The target is an acylphosphatase from Roseibium sp., and the starting design is a helical minibinder of 87 residues.

Target sequence: MSEITTVHVVVEGRVQGVGYRGWCADAAVERRLSGWVRNLKSGAVEAIFSGPSDTVSDMLEHLWRGPAFARVRAVKPTPSDKVLTGEFEIRESA

Starting design: SRRRDAAFLKIYVRQLRFVVRRFAEENSPEYRREIREALSELRYYAKRARAEDQVSELIRIASRLRAHRGANPELLESADRLLAALR

This is the structural model for those sequences.
């Protein structure tokens, strides 16, 4: 029985202005994950993913790739107690 | 919660395995730093969550790091501390 897991993640690197959020949202939708992605003032990208633990793990690995012009330097996950449902969203920058 | 910690530990170990594999392929300072930080965090998670089902995977990861030419003494020390915590 696959348990629903939620992970908060911060992605650092050259990840803004390169289509990362759209790329991330497309990958999450393909995996049927719930959650959201947004830019941070720091230049990082922040996301939260909710879904089966194996699927969340696959998504975290995929985040290191990024779209063609991205350069990912770190993917920093932390646990979250939230359970998100519904369609994956791109949220406004914070 | 203990259940959340156990689920996250499994995810975190899988991500560490991925990054260690990439480090063996690319030997970048970014991967090296990420691995060192992850080994430190795993020491805390292993003590809090029952990590018995992850022990053999963590030993394999540590062995791969010890065999890697790009590993520096600080990274190796971090791996040794994790292995000691698993005993």

The binder lays its first helix across a target helix and the neighboring strands. At one end, binder R3 and R4 form salt bridges with target E3 and D81. In the middle, binder F8, I11, Y12 and Q15 cover a patch that includes target T5, V7, S53 and the stretch from V75 to P79, while binder R14 pairs with target D58 and E61. Farther along, binder F18 and V19 join Y31 and E34 of the second helix around target W64.

All structures and effects on binding come from a prediction model's assessment of the interface, and none is measured. Each mutant is built on and compared with the template, the best design up to that point. Changes are always in the binder, and target residues are marked as such.

## Mutant 1: F18H

F18, in the first helix, rests against target E61 and W64. Replacing it with histidine is predicted to be neutral, and the starting design remains the template. H18 keeps both neighbors and adds a hydrogen bond to target E61, which may offset the loss of some nonpolar surface.

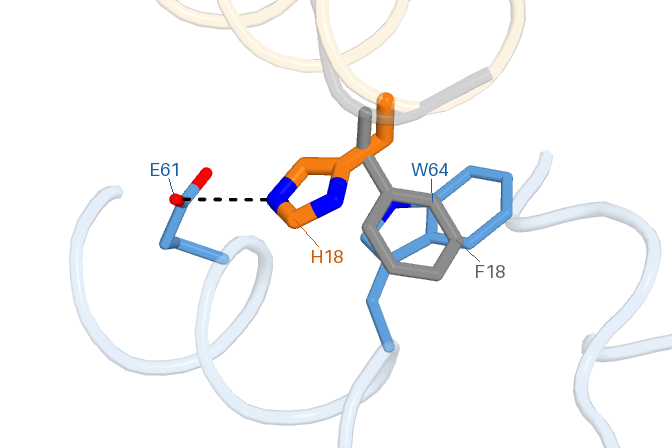
F18H beside target E61 and W64, with the old side chain in gray, the new one in orange and target residues in blue. Only one of the repeated predictions is pictured each time, with dashes for its possible hydrogen bonds; the text counts only contacts that most of the models share.

## Mutant 2: I11Q and Y31W

I11 lies against target T5 and S53, and Y31 against target W64. Together, the changes are predicted to weaken binding greatly, and both are dropped. The mutant cannot be placed reliably on the target, so its contacts offer no explanation. Either a polar amide replacing a hydrophobic contact or a bulkier ring beside target W64 could be responsible.

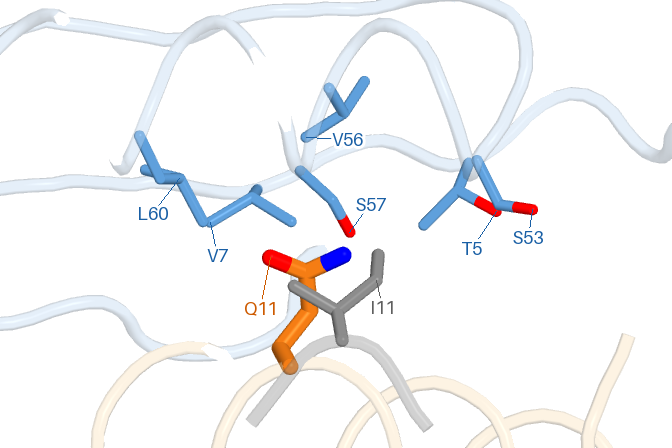
I11Q, overlaid on the template's pose, with target T5, V7, S53, V56, S57 and L60.

## Mutant 3: Y12W

The ring of Y12 sits against target P77. With tryptophan here, computed binding is essentially unchanged, so tyrosine stays. W12 meets the same proline. Aromatic faces pair well with proline rings, and either side chain appears able to supply one.

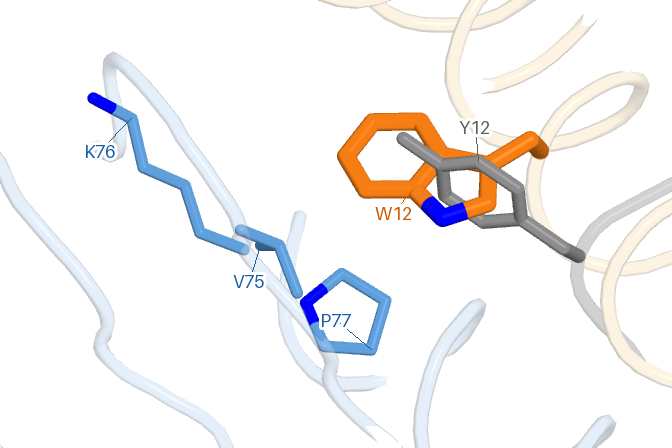
Y12W near target V75, K76 and P77.

## Mutant 4: R4H and F18R

R4 forms a salt bridge with target D81, and F18 touches target E61 and W64. The pair of changes is computed to be unfavorable and is not kept. The model finds no dependable binding position. Histidine is a shorter, mostly uncharged partner for aspartate, and arginine removes an aromatic ring from beside target W64, but the two effects cannot be separated.

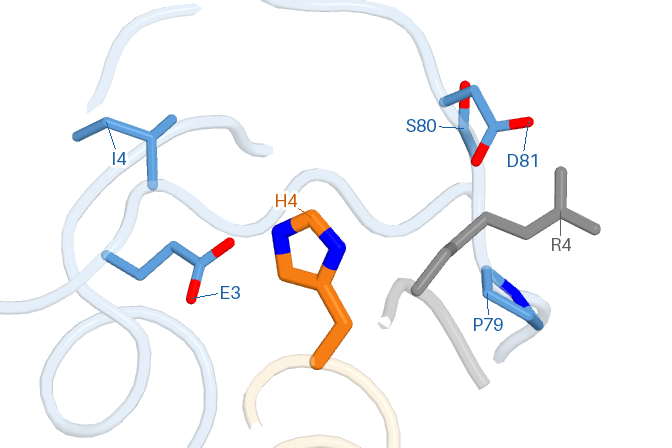
R4H near target E3, I4, P79, S80 and D81.

## Mutant 5: Q15M

Q15, in the middle of the first helix, hydrogen-bonds to the backbone of target V75 and touches target P77. Methionine is predicted to strengthen binding, and this mutant becomes the template. M15 gives up the hydrogen bond but nestles among target L60, V75 and P77. These side chains are all nonpolar, so a flexible hydrophobic residue probably suits the site better than an amide, even one with a backbone partner.

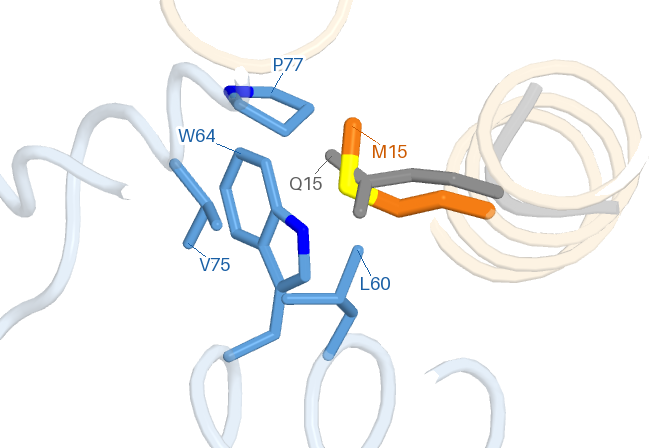
Q15M among target L60, W64, V75 and P77.

## Mutant 6: R4E and F8M

R4 pairs with target D81, while F8 spans target V7, P77, T78 and P79. Computed binding goes down sharply, and the template stands. E4 loses the salt bridge and only grazes target S80. M8 no longer reaches target V7, and M15 loses target L60. Both the charge reversal and the looser hydrophobic fit are plausible causes.

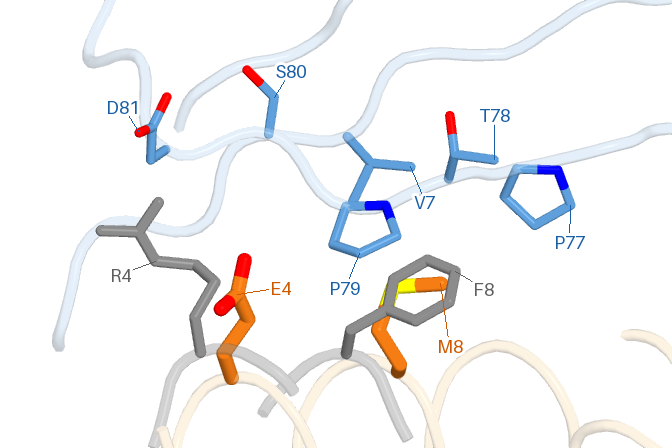
F8M and R4E with target V7, P77, T78, P79, S80 and D81.

## Mutant 7: E30M and Y45Q

Both positions are in the second helix, where E30 touches target R73 and Y45 touches target P79. The combination is predicted to be neutral and is not carried forward. M30 just brushes target V72 and R73, and Q45 has no lasting partner. This suggests that the original contacts are peripheral.

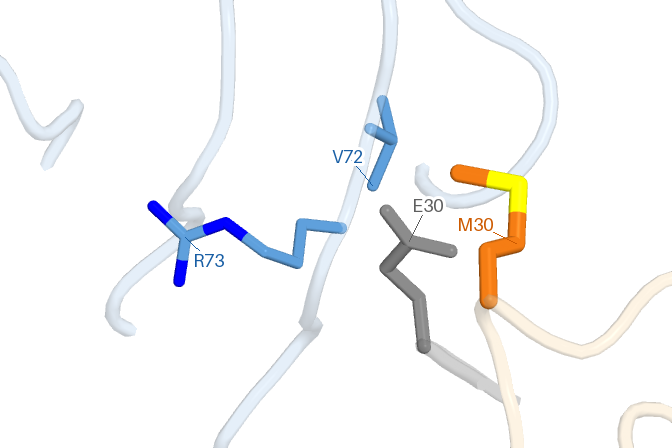
E30M near target V72 and R73.

## Mutant 8: V19L

V19 is one of the side chains surrounding target W64. Leucine in its place is predicted to be deleterious, so valine is retained. L19 still meets the tryptophan, but I11 loses target T5 and S53. Similar shifts occur in mutants with no predicted penalty, so the contacts leave the result unexplained. The longer side chain may fit less well beside target W64.

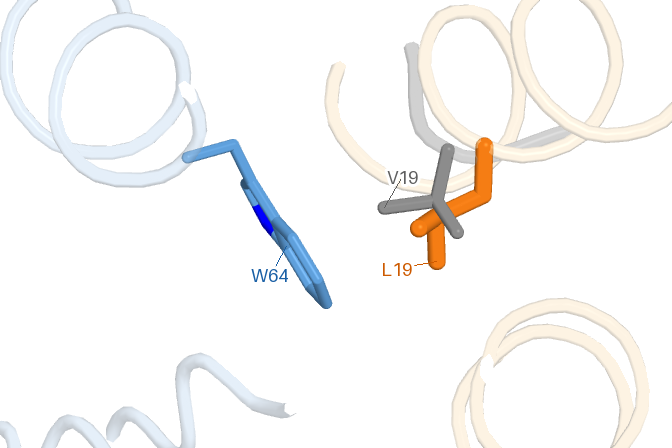
V19L beside target W64.

## Mutant 9: E30R

This change reverses the charge of E30, which lies against target R73. It has no appreciable effect on computed binding, and the template is unchanged. R30 lies against target R71, bringing like charges together. The lack of a penalty suggests an exposed position where water screens the repulsion.

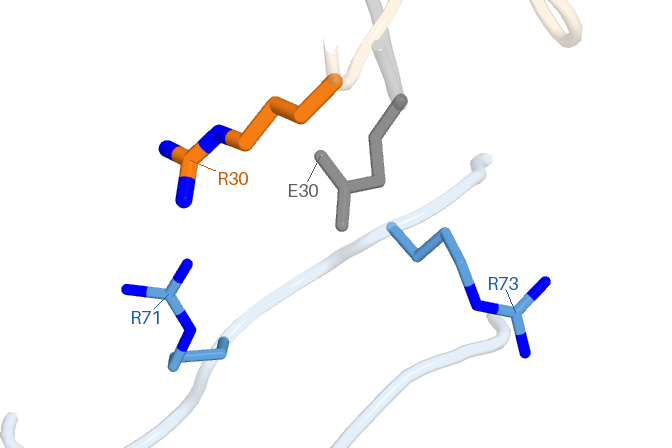
E30R near target R71 and R73.

## Mutant 10: R14M and E34S

R14 touches target S57 and forms salt bridges with target D58 and E61, while E34 lies against target W64 and A74. The double change is predicted to weaken binding and is set aside. The binder shifts, with M14 against target L60 and E61 and S34 hydrogen-bonded to the backbone of target R73. Losing a positive charge opposite the acidic target helix is a reasonable explanation, although neither change is isolated.

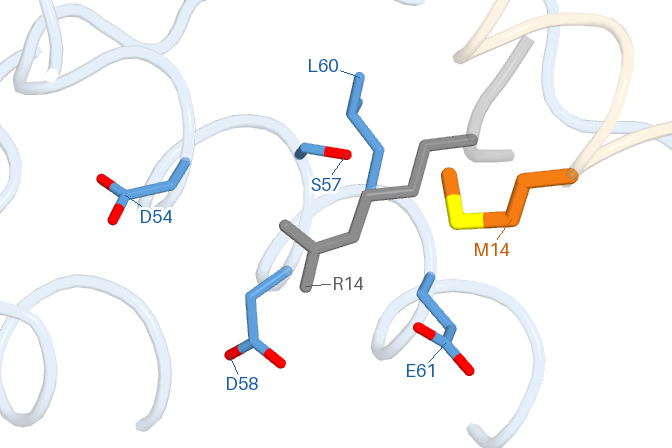
R14M with target D54, S57, D58, L60 and E61.

## Mutant 11: R3P and F8Y

R3 forms a salt bridge with target E3, and F8 covers target V7 and P77 through P79. This mutant is computed to be strongly unfavorable and is discarded. P3 makes no persistent contact. Y8 hydrogen-bonds to the backbone of target T6 and S80 and touches target T5, V7 and P79, but leaves target P77 and T78. The hydroxyl may pull the ring out of place, though the lost salt bridge or a proline in the helix could also be costly.

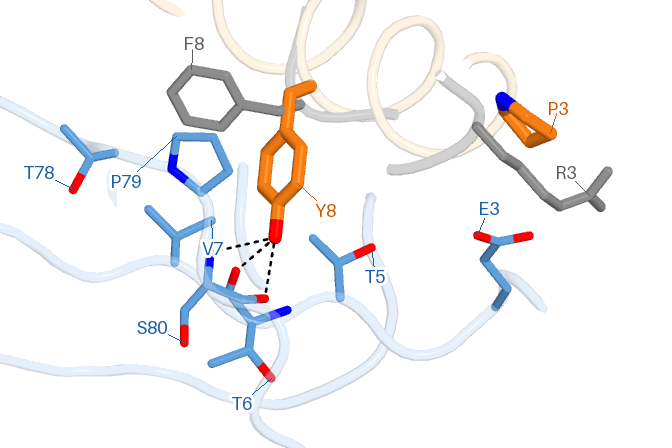
F8Y and R3P with target E3, T5, T6, V7, T78, P79 and S80.

## Mutant 12: K10A

K10, in the first helix, has no stable target contact in this template. Shortening it to alanine is predicted to be neutral, and lysine stays. A10 also stays clear of the target, consistent with a side chain that contributes little in this pose.

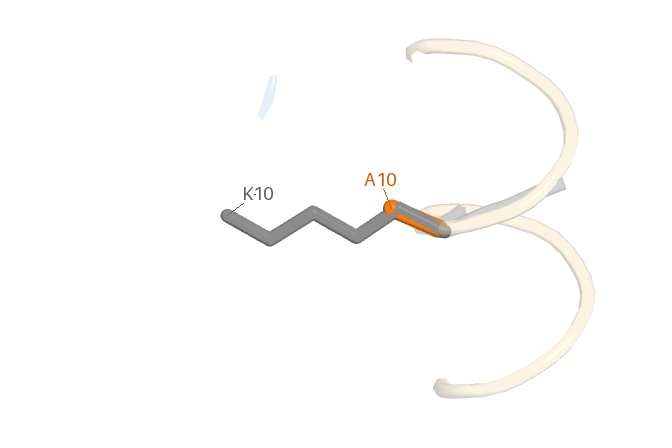
K10A, with no target residue close enough to be drawn.

## Mutant 13: F8M

Here methionine replaces F8, the ring against target V7, P77, T78 and P79, with no accompanying change. The prediction is a large loss of binding, and phenylalanine is kept. As in mutant 6, M8 misses target V7 and M15 loses target L60, so F8M is enough to account for that earlier result. Hydrophobicity alone seems insufficient at this site, which probably needs a broad, rigid ring.

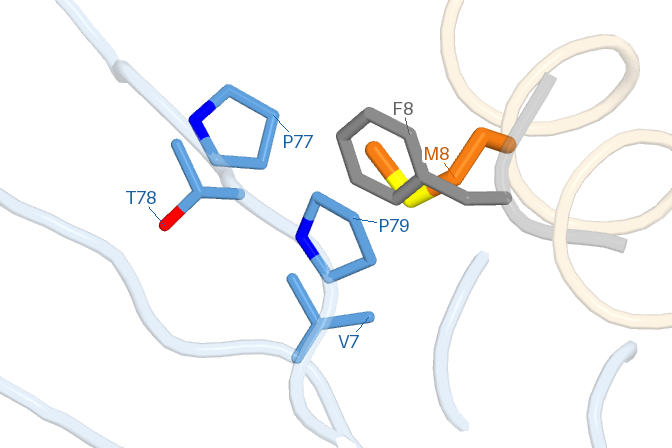
F8M with target V7, P77, T78 and P79.

## Mutant 14: A7V and E34A

A7, in the first helix, only skims target T5, and E34, in the second, touches target W64 and A74. The two changes are jointly predicted to be beneficial, and both join M15 in the new template. V7 of the binder reaches target S53, and A34 keeps contact with target W64. K10 now forms a salt bridge with target D54, and I11 moves from target T5 and S53 toward target S57. Valine may fill a gap while alanine removes a charge beside the tryptophan, letting the binder settle against the target helix. Their separate contributions are unknown.

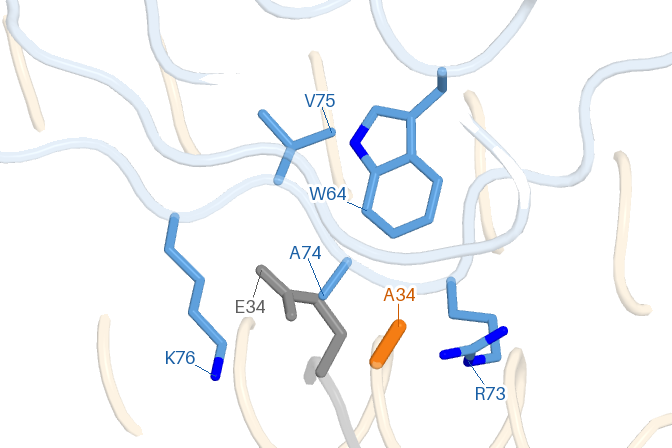
E34A with target W64, R73, A74, V75 and K76.

## Mutant 15: Y12F

This change removes only the hydroxyl from Y12, which rests against target P77. Computed binding goes down, and tyrosine is retained. F12 still touches the proline, but F8 loses it, and binder V7 loses target S53. Since tryptophan was tolerated earlier, a larger ring with a polar group may help position the helix. Y12 hydrogen-bonds to the backbone of target P77 in some mutants but not in the template, so this explanation is tentative.

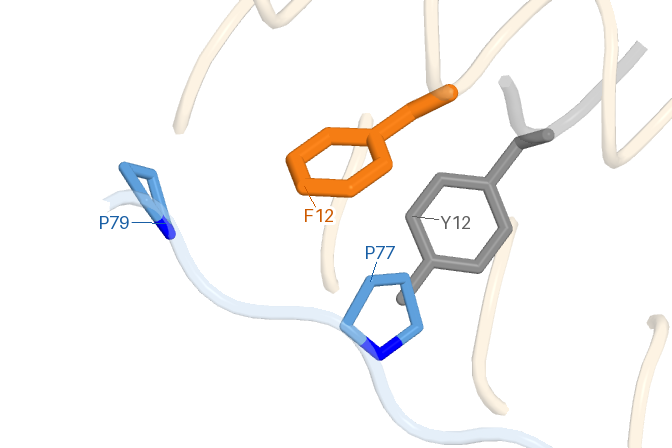
Y12F near target P77 and P79.

## Mutant 16: A34G

The methyl group of A34 lies against target W64. Removing it is computed to be unfavorable, so alanine remains. G34 scarcely reaches the tryptophan, and K10 and R14 lose some contact with the target helix. Glycine probably sacrifices a useful nonpolar contact and may also loosen the second helix.

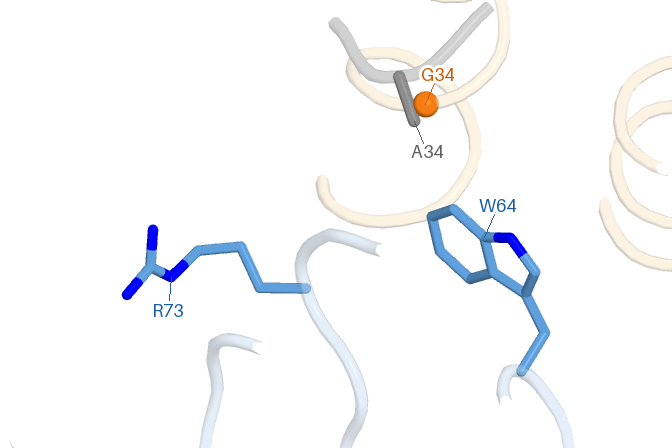
A34G near target W64 and R73.

## Mutant 17: E26D

E26, in the loop between the first two helices, forms a salt bridge with target R71. Aspartate is predicted to be neutral and is not adopted. D26 makes the same bridge, suggesting that the loop and the flexible arginine can accommodate a shorter acid.

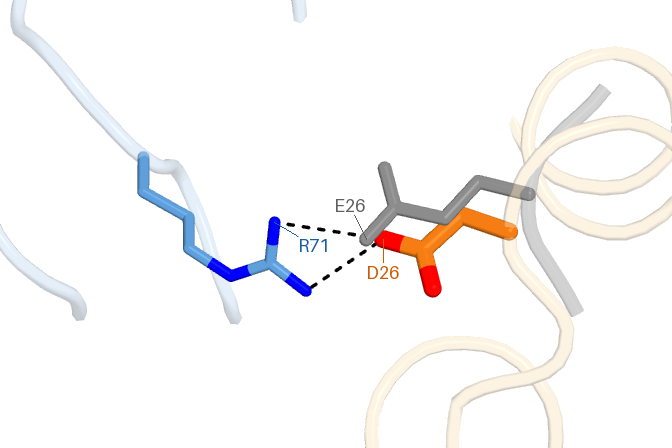
E26D beside target R71.

## Mutant 18: R4E and Y12F

In this template R4 touches target P79 and pairs with target D81, while Y12 lies against target P77. The combination is predicted to be deleterious and is not kept. E4 loses the salt bridge, and F12 stays on the proline while F8 again leaves it. Y12F alone gives a similar predicted loss, so no separate cost can be assigned to the charge reversal.

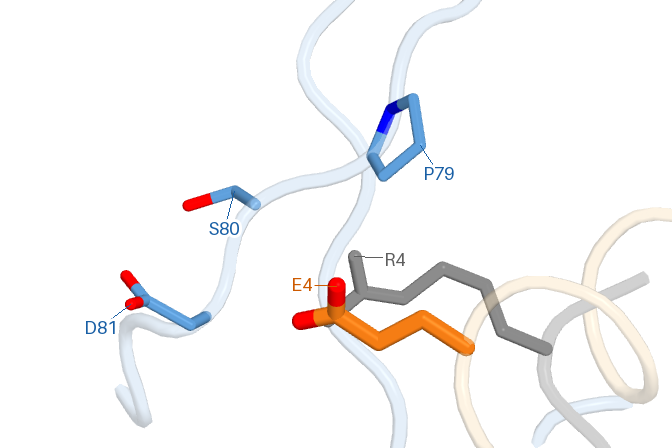
R4E near target P79, S80 and D81.

## Mutant 19: I11Q

I11 now lies against target S57 and L60. Glutamine, introduced here by itself, is predicted to weaken binding, and isoleucine stays. Q11 hydrogen-bonds to target T5 and the backbone of target S53, while binder V7 loses target S53 and K10 loses its bridge to target D54. As at position 15, hydrophobic contact near target L60 appears to be worth more than an amide's hydrogen bonds.

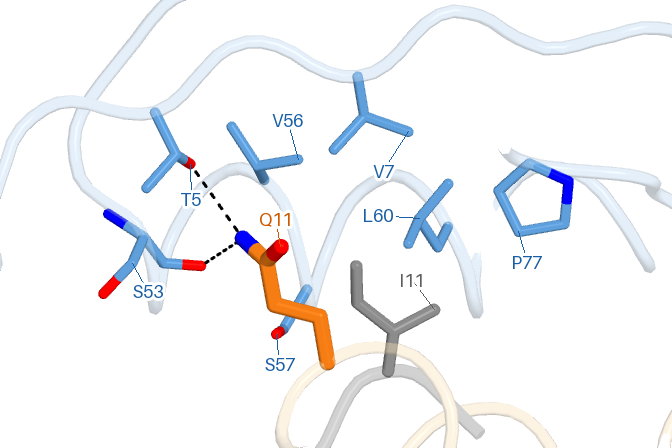
I11Q with target T5, V7, S53, V56, S57, L60 and P77.

## The final design and what the target favors

The best design is mutant 14, which carries A7V, Q15M and E34A. It is predicted to bind far more strongly than the starting design, and its interface is modelled with confidence.

Final design: SRRRDAVFLKIYVRMLRFVVRRFAEENSPEYRRAIREALSELRYYAKRARAEDQVSELIRIASRLRAHRGANPELLESADRLLAALR

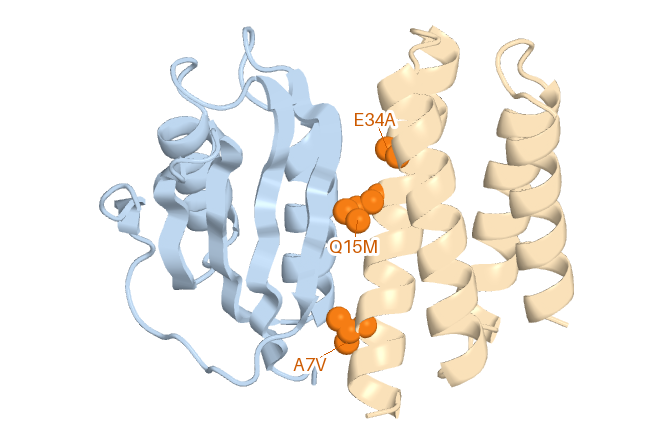
The final complex, with the target in pale blue, the binder in pale orange and side chains that differ from the start as orange spheres.

The predictions favor a hydrophobic center along the binder's first helix. Position 8 does best with phenylalanine spanning target V7 and P77 through P79. Isoleucine at 11 and methionine at 15 suit the surface around target L60, with M15 also reaching target W64, V75 and P77. Tyrosine or tryptophan serves at 12, against target P77. Around target W64, the predictions favor phenylalanine or histidine at 18, valine at 19 and alanine at 34, the last supported together with valine at 7 beside target S53.

Charge pairs border this center. Binder K10, R14 and R17 face target D54, D58 and E61, binder R3 and R4 face target E3 and D81, and an acid at 26 meets target R71. Their individual value is less certain, and position 30 tolerates either charge.

The predictions argue against methionine at 8, glutamine at 11 or 15, phenylalanine at 12, leucine at 19 and glycine at 34. More generally, they favor close nonpolar fit at the center of this interface over added hydrogen bonds.